The binding site on the universal stress protein UspA from Halobacteriales mixes hydrophobic side chains with many acidic ones, spread over helices, strands and a loop. A binder has to cover the greasy parts without stranding charged groups away from water or a partner.

Target sequence: MSAVAFDRVLAPLDRSEESLEAAEYAVAVAEQYGADVHALYLLEESVVRSLESGELEGDTVADDTEDLMETVDRLAADHDVSISHSMALGFVTTQLTHHPGSVILDTAEAVDADFLVVPREPISGNPDEVLGKAAEYVLQYASQPVLSV

Starting design, a 66-residue minibinder with two helices: QKKKKKKPSKEEMKELIKEALEAFIEFRKFISEAEENEDDEESKKLFEEALKYYLELQAWLARNVQ

Predicted structure:
Amino acid sequence: MSAVAFDRVLAPLDRSEESLEAAEYAVAVAEQYGADVHALYLLEESVVRSLESGELEGDTVADDTEDLMETVDRLAADHDVSISHSMALGFVTTQLTHHPGSVILDTAEAVDADFLVVPREPISGNPDEVLGKAAEYVLQYASQPVLSV
Amino acid sequence: QKKKKKKPSKEEMKELIKEALEAFIEFRKFISEAEENEDDEESKKLFEEALKYYLELQAWLARNVQ
């Protein structure tokens, strides 16, 4: 095998600036290799609880998510990179064997991603940020190449 | 083959997102039920079934919003 090739880069996002920066790197990697990007939007379990209780409106969360998708769409378009989207619930429970990062790895298998770009743990250590808890797990257990930025 | 279906409009995307939010609410109910049972084996089975359901939804969204 004379060259490394990738077809699809997985970029998990929440609303953090760190995840948007990681998405910029995912697009850059995809551009260099002629790959697509799959953007995975992780929703915190606490947000889902608030939707269920009525403390948050579904339209508000959908508007915010769609705005984020537009931002990533524009980023990918600026680099002539094709992009697809999905959403998943990020888990923060320790009672089950699944870790929030396993949703990222399971998504990578489901969409045939062969490269992952994840943010580093946030400097602030925000306990509500799913990606901060998930990135260590992804780096430890992924079978695909991972770029942590 | 070529890319999948036509890109959804802004409003169609918002509706797809709202459908996903409803599915997440149902998934959270499965997880809560699994945790209440406190049987690690039953909880794992319920979680794995629910996760498979969400992964199928995610794959469907990826095919339909590209």

All structures and outcomes here are computed predictions, and none comes from an assay. Each mutant is made from, and compared with, the best design so far. Residues belong to the binder unless assigned to the target.

## Mutant 1

The substitutions are L to F at position 21, in helix 1, and Q to N at position 66, the C-terminus. L21 rests against target V61, and Q66 against target S84. Computed binding goes down, and the model cannot place the mutant confidently. The ring may be too bulky, though either substitution could be responsible.

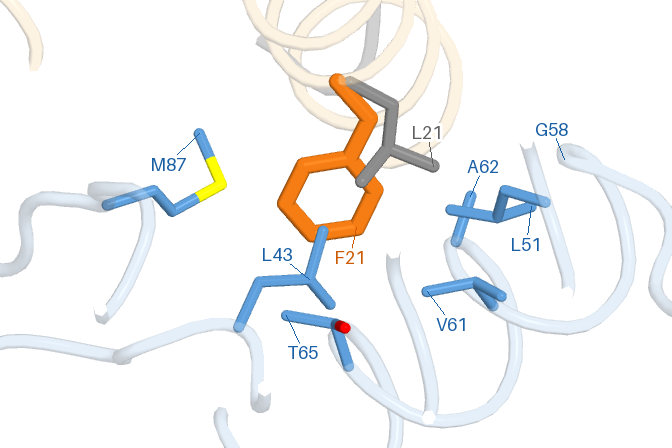
L to F at position 21 near target L43, V61 and M87, with the old side chain gray, the new one orange and target residues blue. Throughout, dashed lines are the polar contacts of just the one model drawn; the description keeps to bonds found in a majority of the models.

## Mutant 2

Helix 2 takes L to Q at positions 51 and 55, where the leucines touch target H98 and D106, respectively. Computed binding is about level, and neither substitution is kept. Q51 grazes target L96, Q55 finds no stable partner, and R28 gains packing against target E52 and F91. The leucines appear to contribute little.

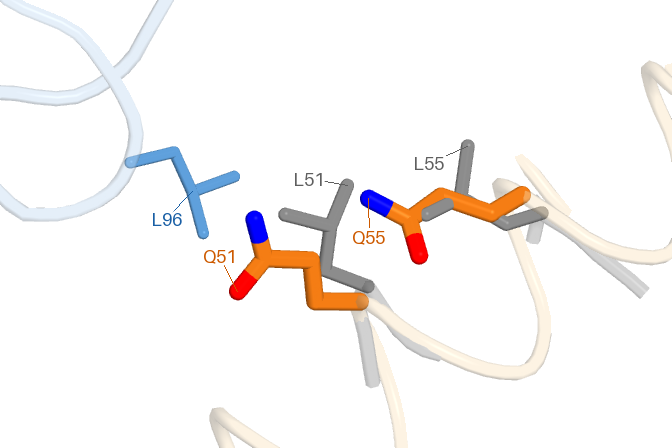
L to Q at positions 51 and 55 with target L96, the old binder superimposed on the new pose.

## Mutant 3

The only substitution is K to Y at position 7, in the N-terminal loop, where lysine forms a salt bridge with target D73. By the model, this mutant is less likely to bind, and its placement is uncertain. Losing the positive charge beside that aspartate is a plausible cause.

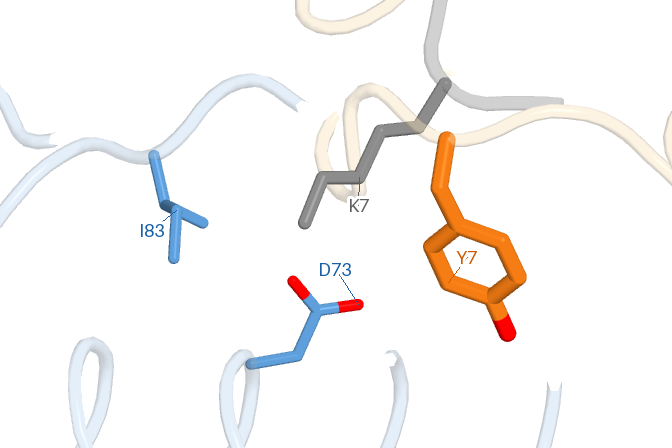
K to Y at position 7 near target D73 and I83, the mutant superimposed on the earlier pose.

## Mutant 4

K to R at position 7 comes with L to A at position 21, altering the partners of target D73 and V61. Computed binding falls, with no reliable pose. Arginine keeps the charge while alanine removes most of a hydrophobic side chain, so position 21 is the likelier culprit.

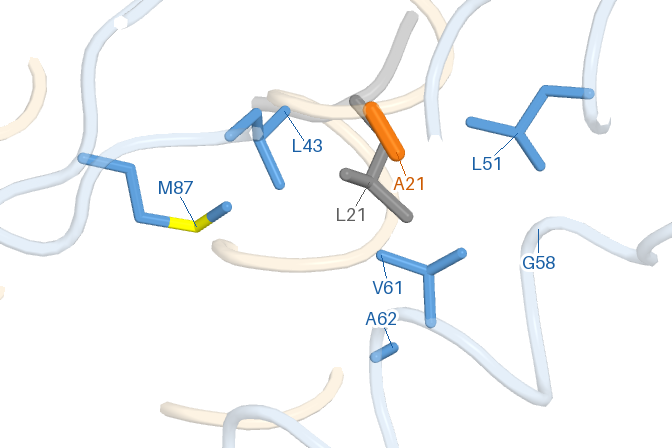
L to A at position 21 among target L43, V61, A62 and M87.

## Mutant 5

Helix 1 receives L to Q at position 21 and F to P at position 27. L21 touches target V61, while F27 has no lasting contact. The mutant is less likely to bind, by the model, which settles on no trustworthy arrangement. A polar amide in a greasy spot and a proline within a helix could each explain this.

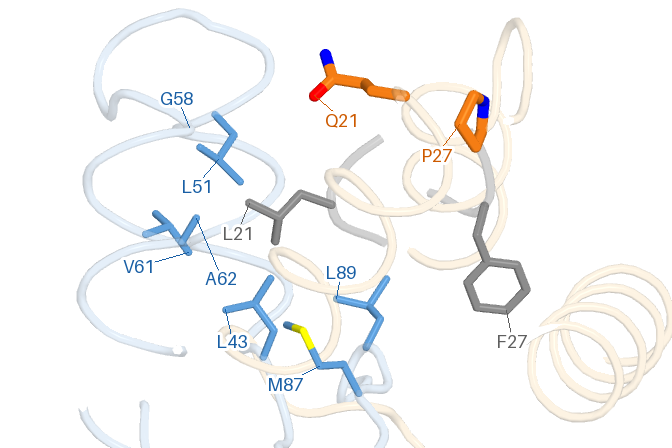
L to Q at position 21 and F to P at position 27 near target V61, M87 and L89, the mutant superimposed on the earlier pose.

## Mutant 6

Here the substitutions are I to V at position 25 and R to Y at position 28, both in helix 1. I25 lies against target L51 and E52. R28 touches target V48 and R49 and pairs with target E52, but sits near the like charge of target R49.

Computed binding goes up, and both are carried forward. V25 keeps the same partners. Y28 hydrogen-bonds to target E45 and packs against it and target V48, R49, E52 and F91. Elsewhere, Q58 gains packing while K10 and M13 lose some. Trading charge repulsion for a broad aromatic contact probably helps, although the tyrosine is not tested alone.

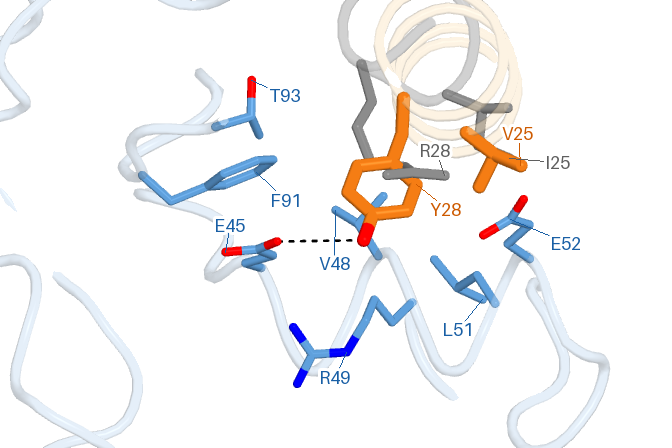
R to Y at position 28 and I to V at position 25 with target E45, V48, R49, L51, E52 and F91.

## Mutant 7

F to D at position 24 is paired with K to R at position 29, both in helix 1. F24 covers target L43, M87, A88 and L89, and K29 leans on target E52. Computed binding drops, and the pose becomes uncertain. Burying a carboxylate against that hydrophobic patch is probably costly.

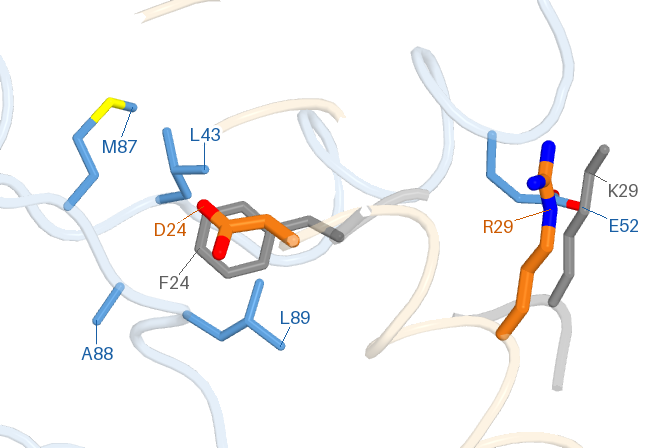
F to D at position 24 and K to R at position 29 with target L43, E52, M87 and L89.

## Mutant 8

This mutant carries L to I at position 21 and A to G at position 34, in helix 1. L21 now reaches target L43, L51, V61 and A62, while A34 has no steady partner. The model rates it less likely to bind. I21 retains only target V61 and A62, and Q58 loses target A88. Isoleucine's branching may fit poorly, and glycine may loosen the helix.

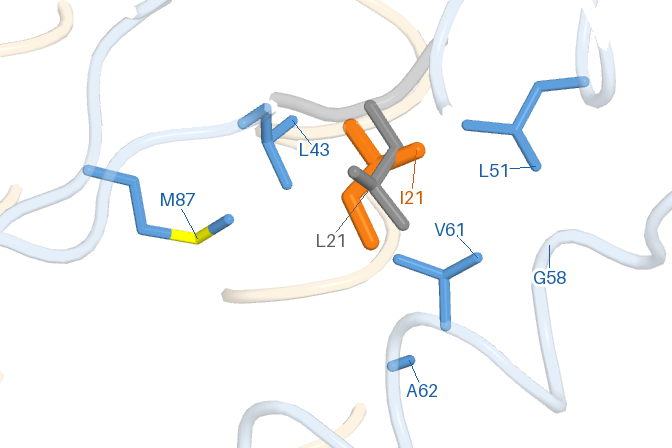
L to I at position 21 beside target L43, L51, V61 and A62.

## Mutant 9

L to S at position 21 accompanies L to K at position 51. L21 sits in the same hydrophobic patch, and L51 touches target H98. Computed binding goes down sharply, leaving no credible pose. Since position 51 tolerated glutamine, suspicion falls on the small, polar serine, though lysine may add to the loss.

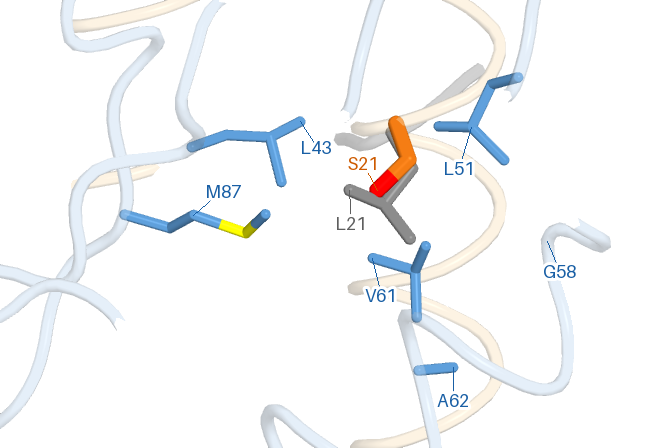
L to S at position 21 beside target L43, L51, V61 and A62.

## Mutant 10

K to R at position 29 returns, with E to P at position 38, in the loop between the helices. K29 touches target E52, and E38 has no regular contact. The mutant is more likely to bind, by the model, and both substitutions stay. R29 forms a salt bridge with target E52, P38 stays off the target, and L51 loses target H98. The ion pair, a stiffer loop or both may help. This also points to D24 as the problem in mutant 7.

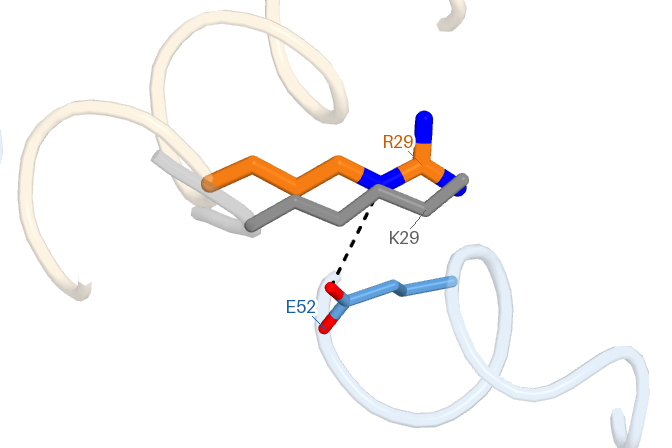
K to R at position 29 next to target E52.

## Mutant 11

The substitutions are L to F at position 21 and Y to S at position 28. L21 contacts target L51, V61 and A62, and Y28 spans target E45, V48, R49, E52 and F91. Computed binding falls steeply, and no dependable pose emerges. Serine cannot cover tyrosine's footprint, and phenylalanine may again crowd its site.

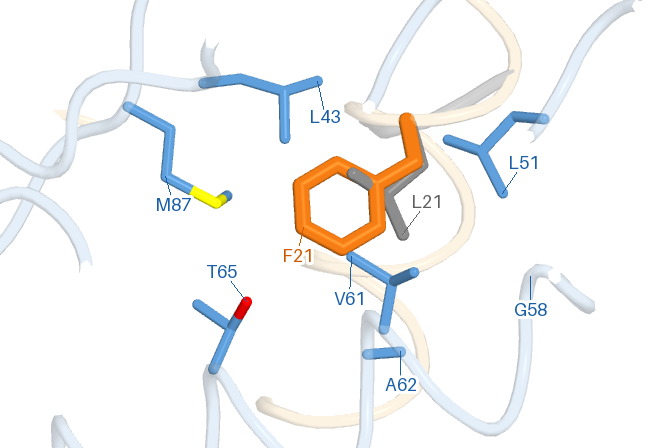
L to F at position 21 among target L43, L51, V61 and M87.

## Mutant 12

M to R at position 13, in helix 1, is made alone. Methionine lies against target E66 and M69. Computed binding rises, and this becomes the best design so far. R13 preserves that packing, adds salt bridges to target E66 and D73, and hydrogen-bonds to target H85, while K14 and L21 lose some packing. Arginine's long stem seems to stand in for methionine as its charged tip reaches the acids.

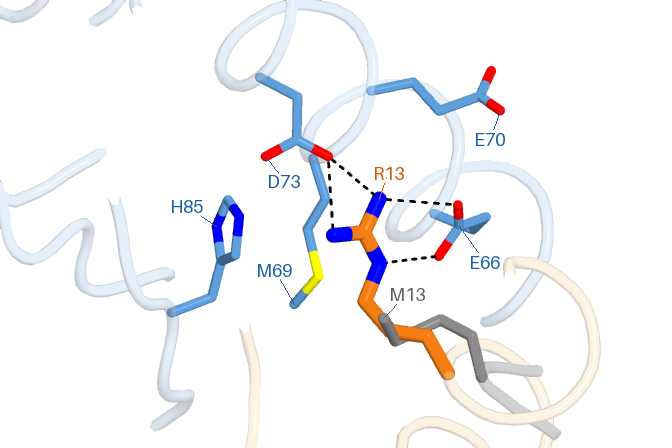
M to R at position 13 with target E66, M69, D73 and H85.

## Mutant 13

R to E at position 13 is combined with K to P at position 14. R13 pairs with target E66 and D73, while K14 touches target A62 and pairs with target D63. By the model, the mutant is far less likely to bind. E13 has no stable contact, P14 only packs against target E66, and K10 loses its salt bridge to target E70. Charge repulsion and a distorted helix probably both contribute.

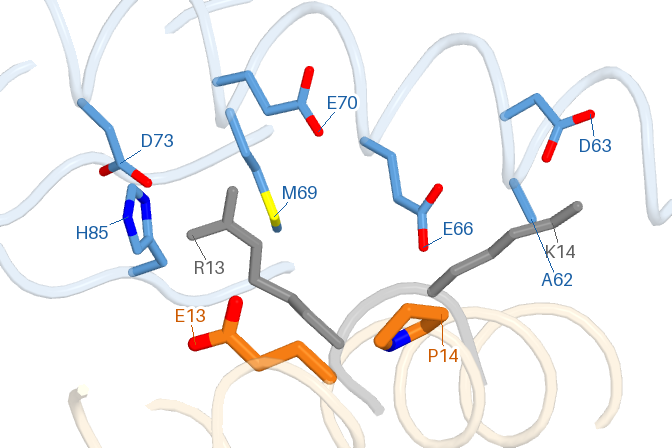
R to E at position 13 and K to P at position 14 facing target D63, E66 and D73.

## Mutant 14

K to F at position 18, in helix 1, comes with V to L at position 65, in the C-terminal loop. K18 pairs with target D59 and touches target A62. V65 rests on target H85, sharing a backbone hydrogen bond with it.

Computed binding goes up, and both are retained. F18 lies across target G58, D59 and A62, and L65 reaches target M69, H85, S86 and M87. Wider nonpolar coverage apparently outweighs the lost polar bonds and L61's lost contact with target S86, but the two shares cannot be separated.

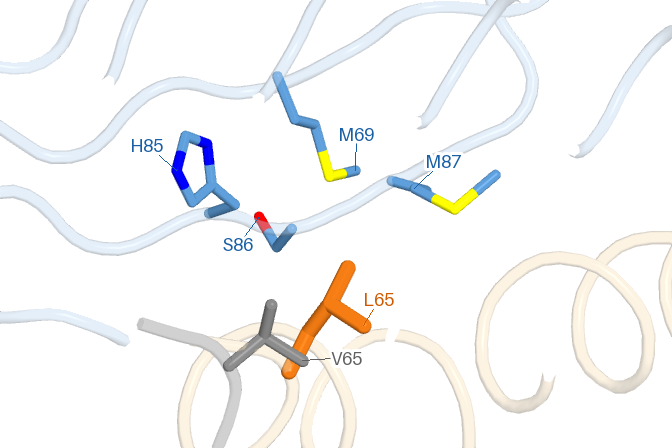
V to L at position 65 with target M69, H85, S86 and M87.

## Mutant 15

The pair is D to G at position 39, in the connecting loop, and A to S at position 62, in helix 2. D39 has no steady partner, and binder A62 only brushes target H38, H85, S86 and V111. Computed binding hardly moves, so neither is kept. The contacts are unchanged, suggesting that both positions are peripheral.

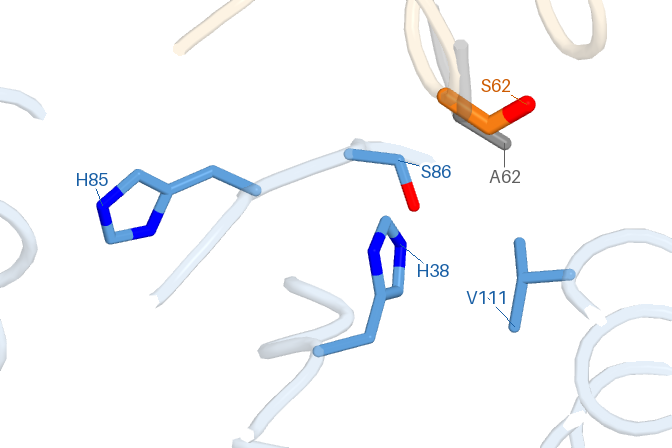
A to S at position 62 near target H38, H85, S86 and V111.

## Mutant 16

A to S at position 62 now joins Q to N at position 66. Binder A62 has the same faint contacts, and Q66 skims target H85. The mutant is about as likely to bind, by the model, and is not adopted. N66 packs against target S84 and hydrogen-bonds to the backbone of target H85, while S62 loses touch. K14 gains a contact, but R13, F24 and Q58 lose some, so the changes may cancel. This tolerance of N66 points toward F21 as the trouble in mutant 1.

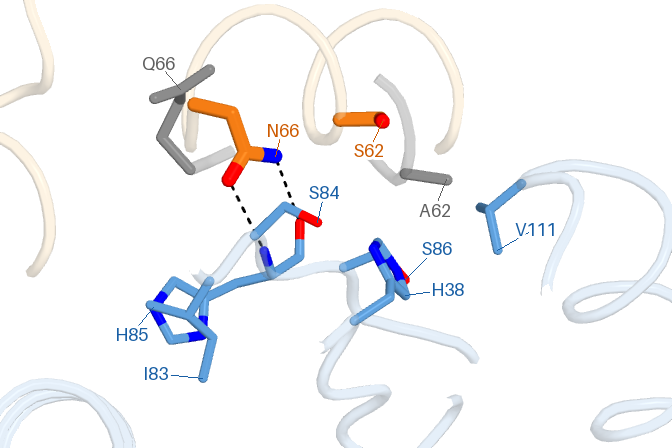
Q to N at position 66 and A to S at position 62 near target S84, H85 and S86.

## What the predictions favor

The best design overall is mutant 14: QKKKKKKPSKEERKELIFEALEAFVEFYRFISEAEENPDDEESKKLFEEALKYYLELQAWLARNLQ

It differs from the start by R13, F18, V25, Y28, R29, P38 and L65. The model finds it far more likely to bind and is confident in its interface.

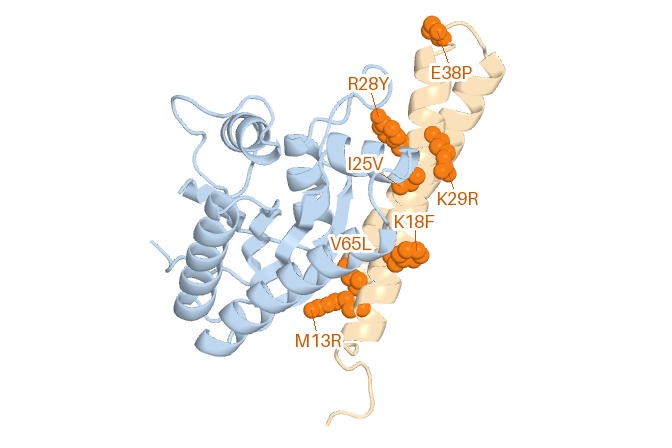
The final complex, with the target pale blue, the binder pale orange and side chains that differ from the start as orange spheres.

Helix 1 carries most of the predicted interface. At its center, the predictions favor hydrophobic I17, L21 and F24 against target L43, V61, M69, M87 and L89. Leucine looks best at position 21: larger, smaller, polar and differently branched replacements all lower computed binding, though each comes with a second substitution.

Around this core, the favored designs set positive K10, R13 and K14 against the acidic target helix from D59 to D73, and R29 beside target E52. They place aromatic rings at positions 18 and 28, with Y28 also bonding to target E45, and leucine at position 65 against target M69 and M87. Positions 39, 55, 62 and 66 appear more forgiving.

The predictions argue against negative charge at position 13 or 24, proline within helix 1, a small residue at position 28, and tyrosine in place of K7.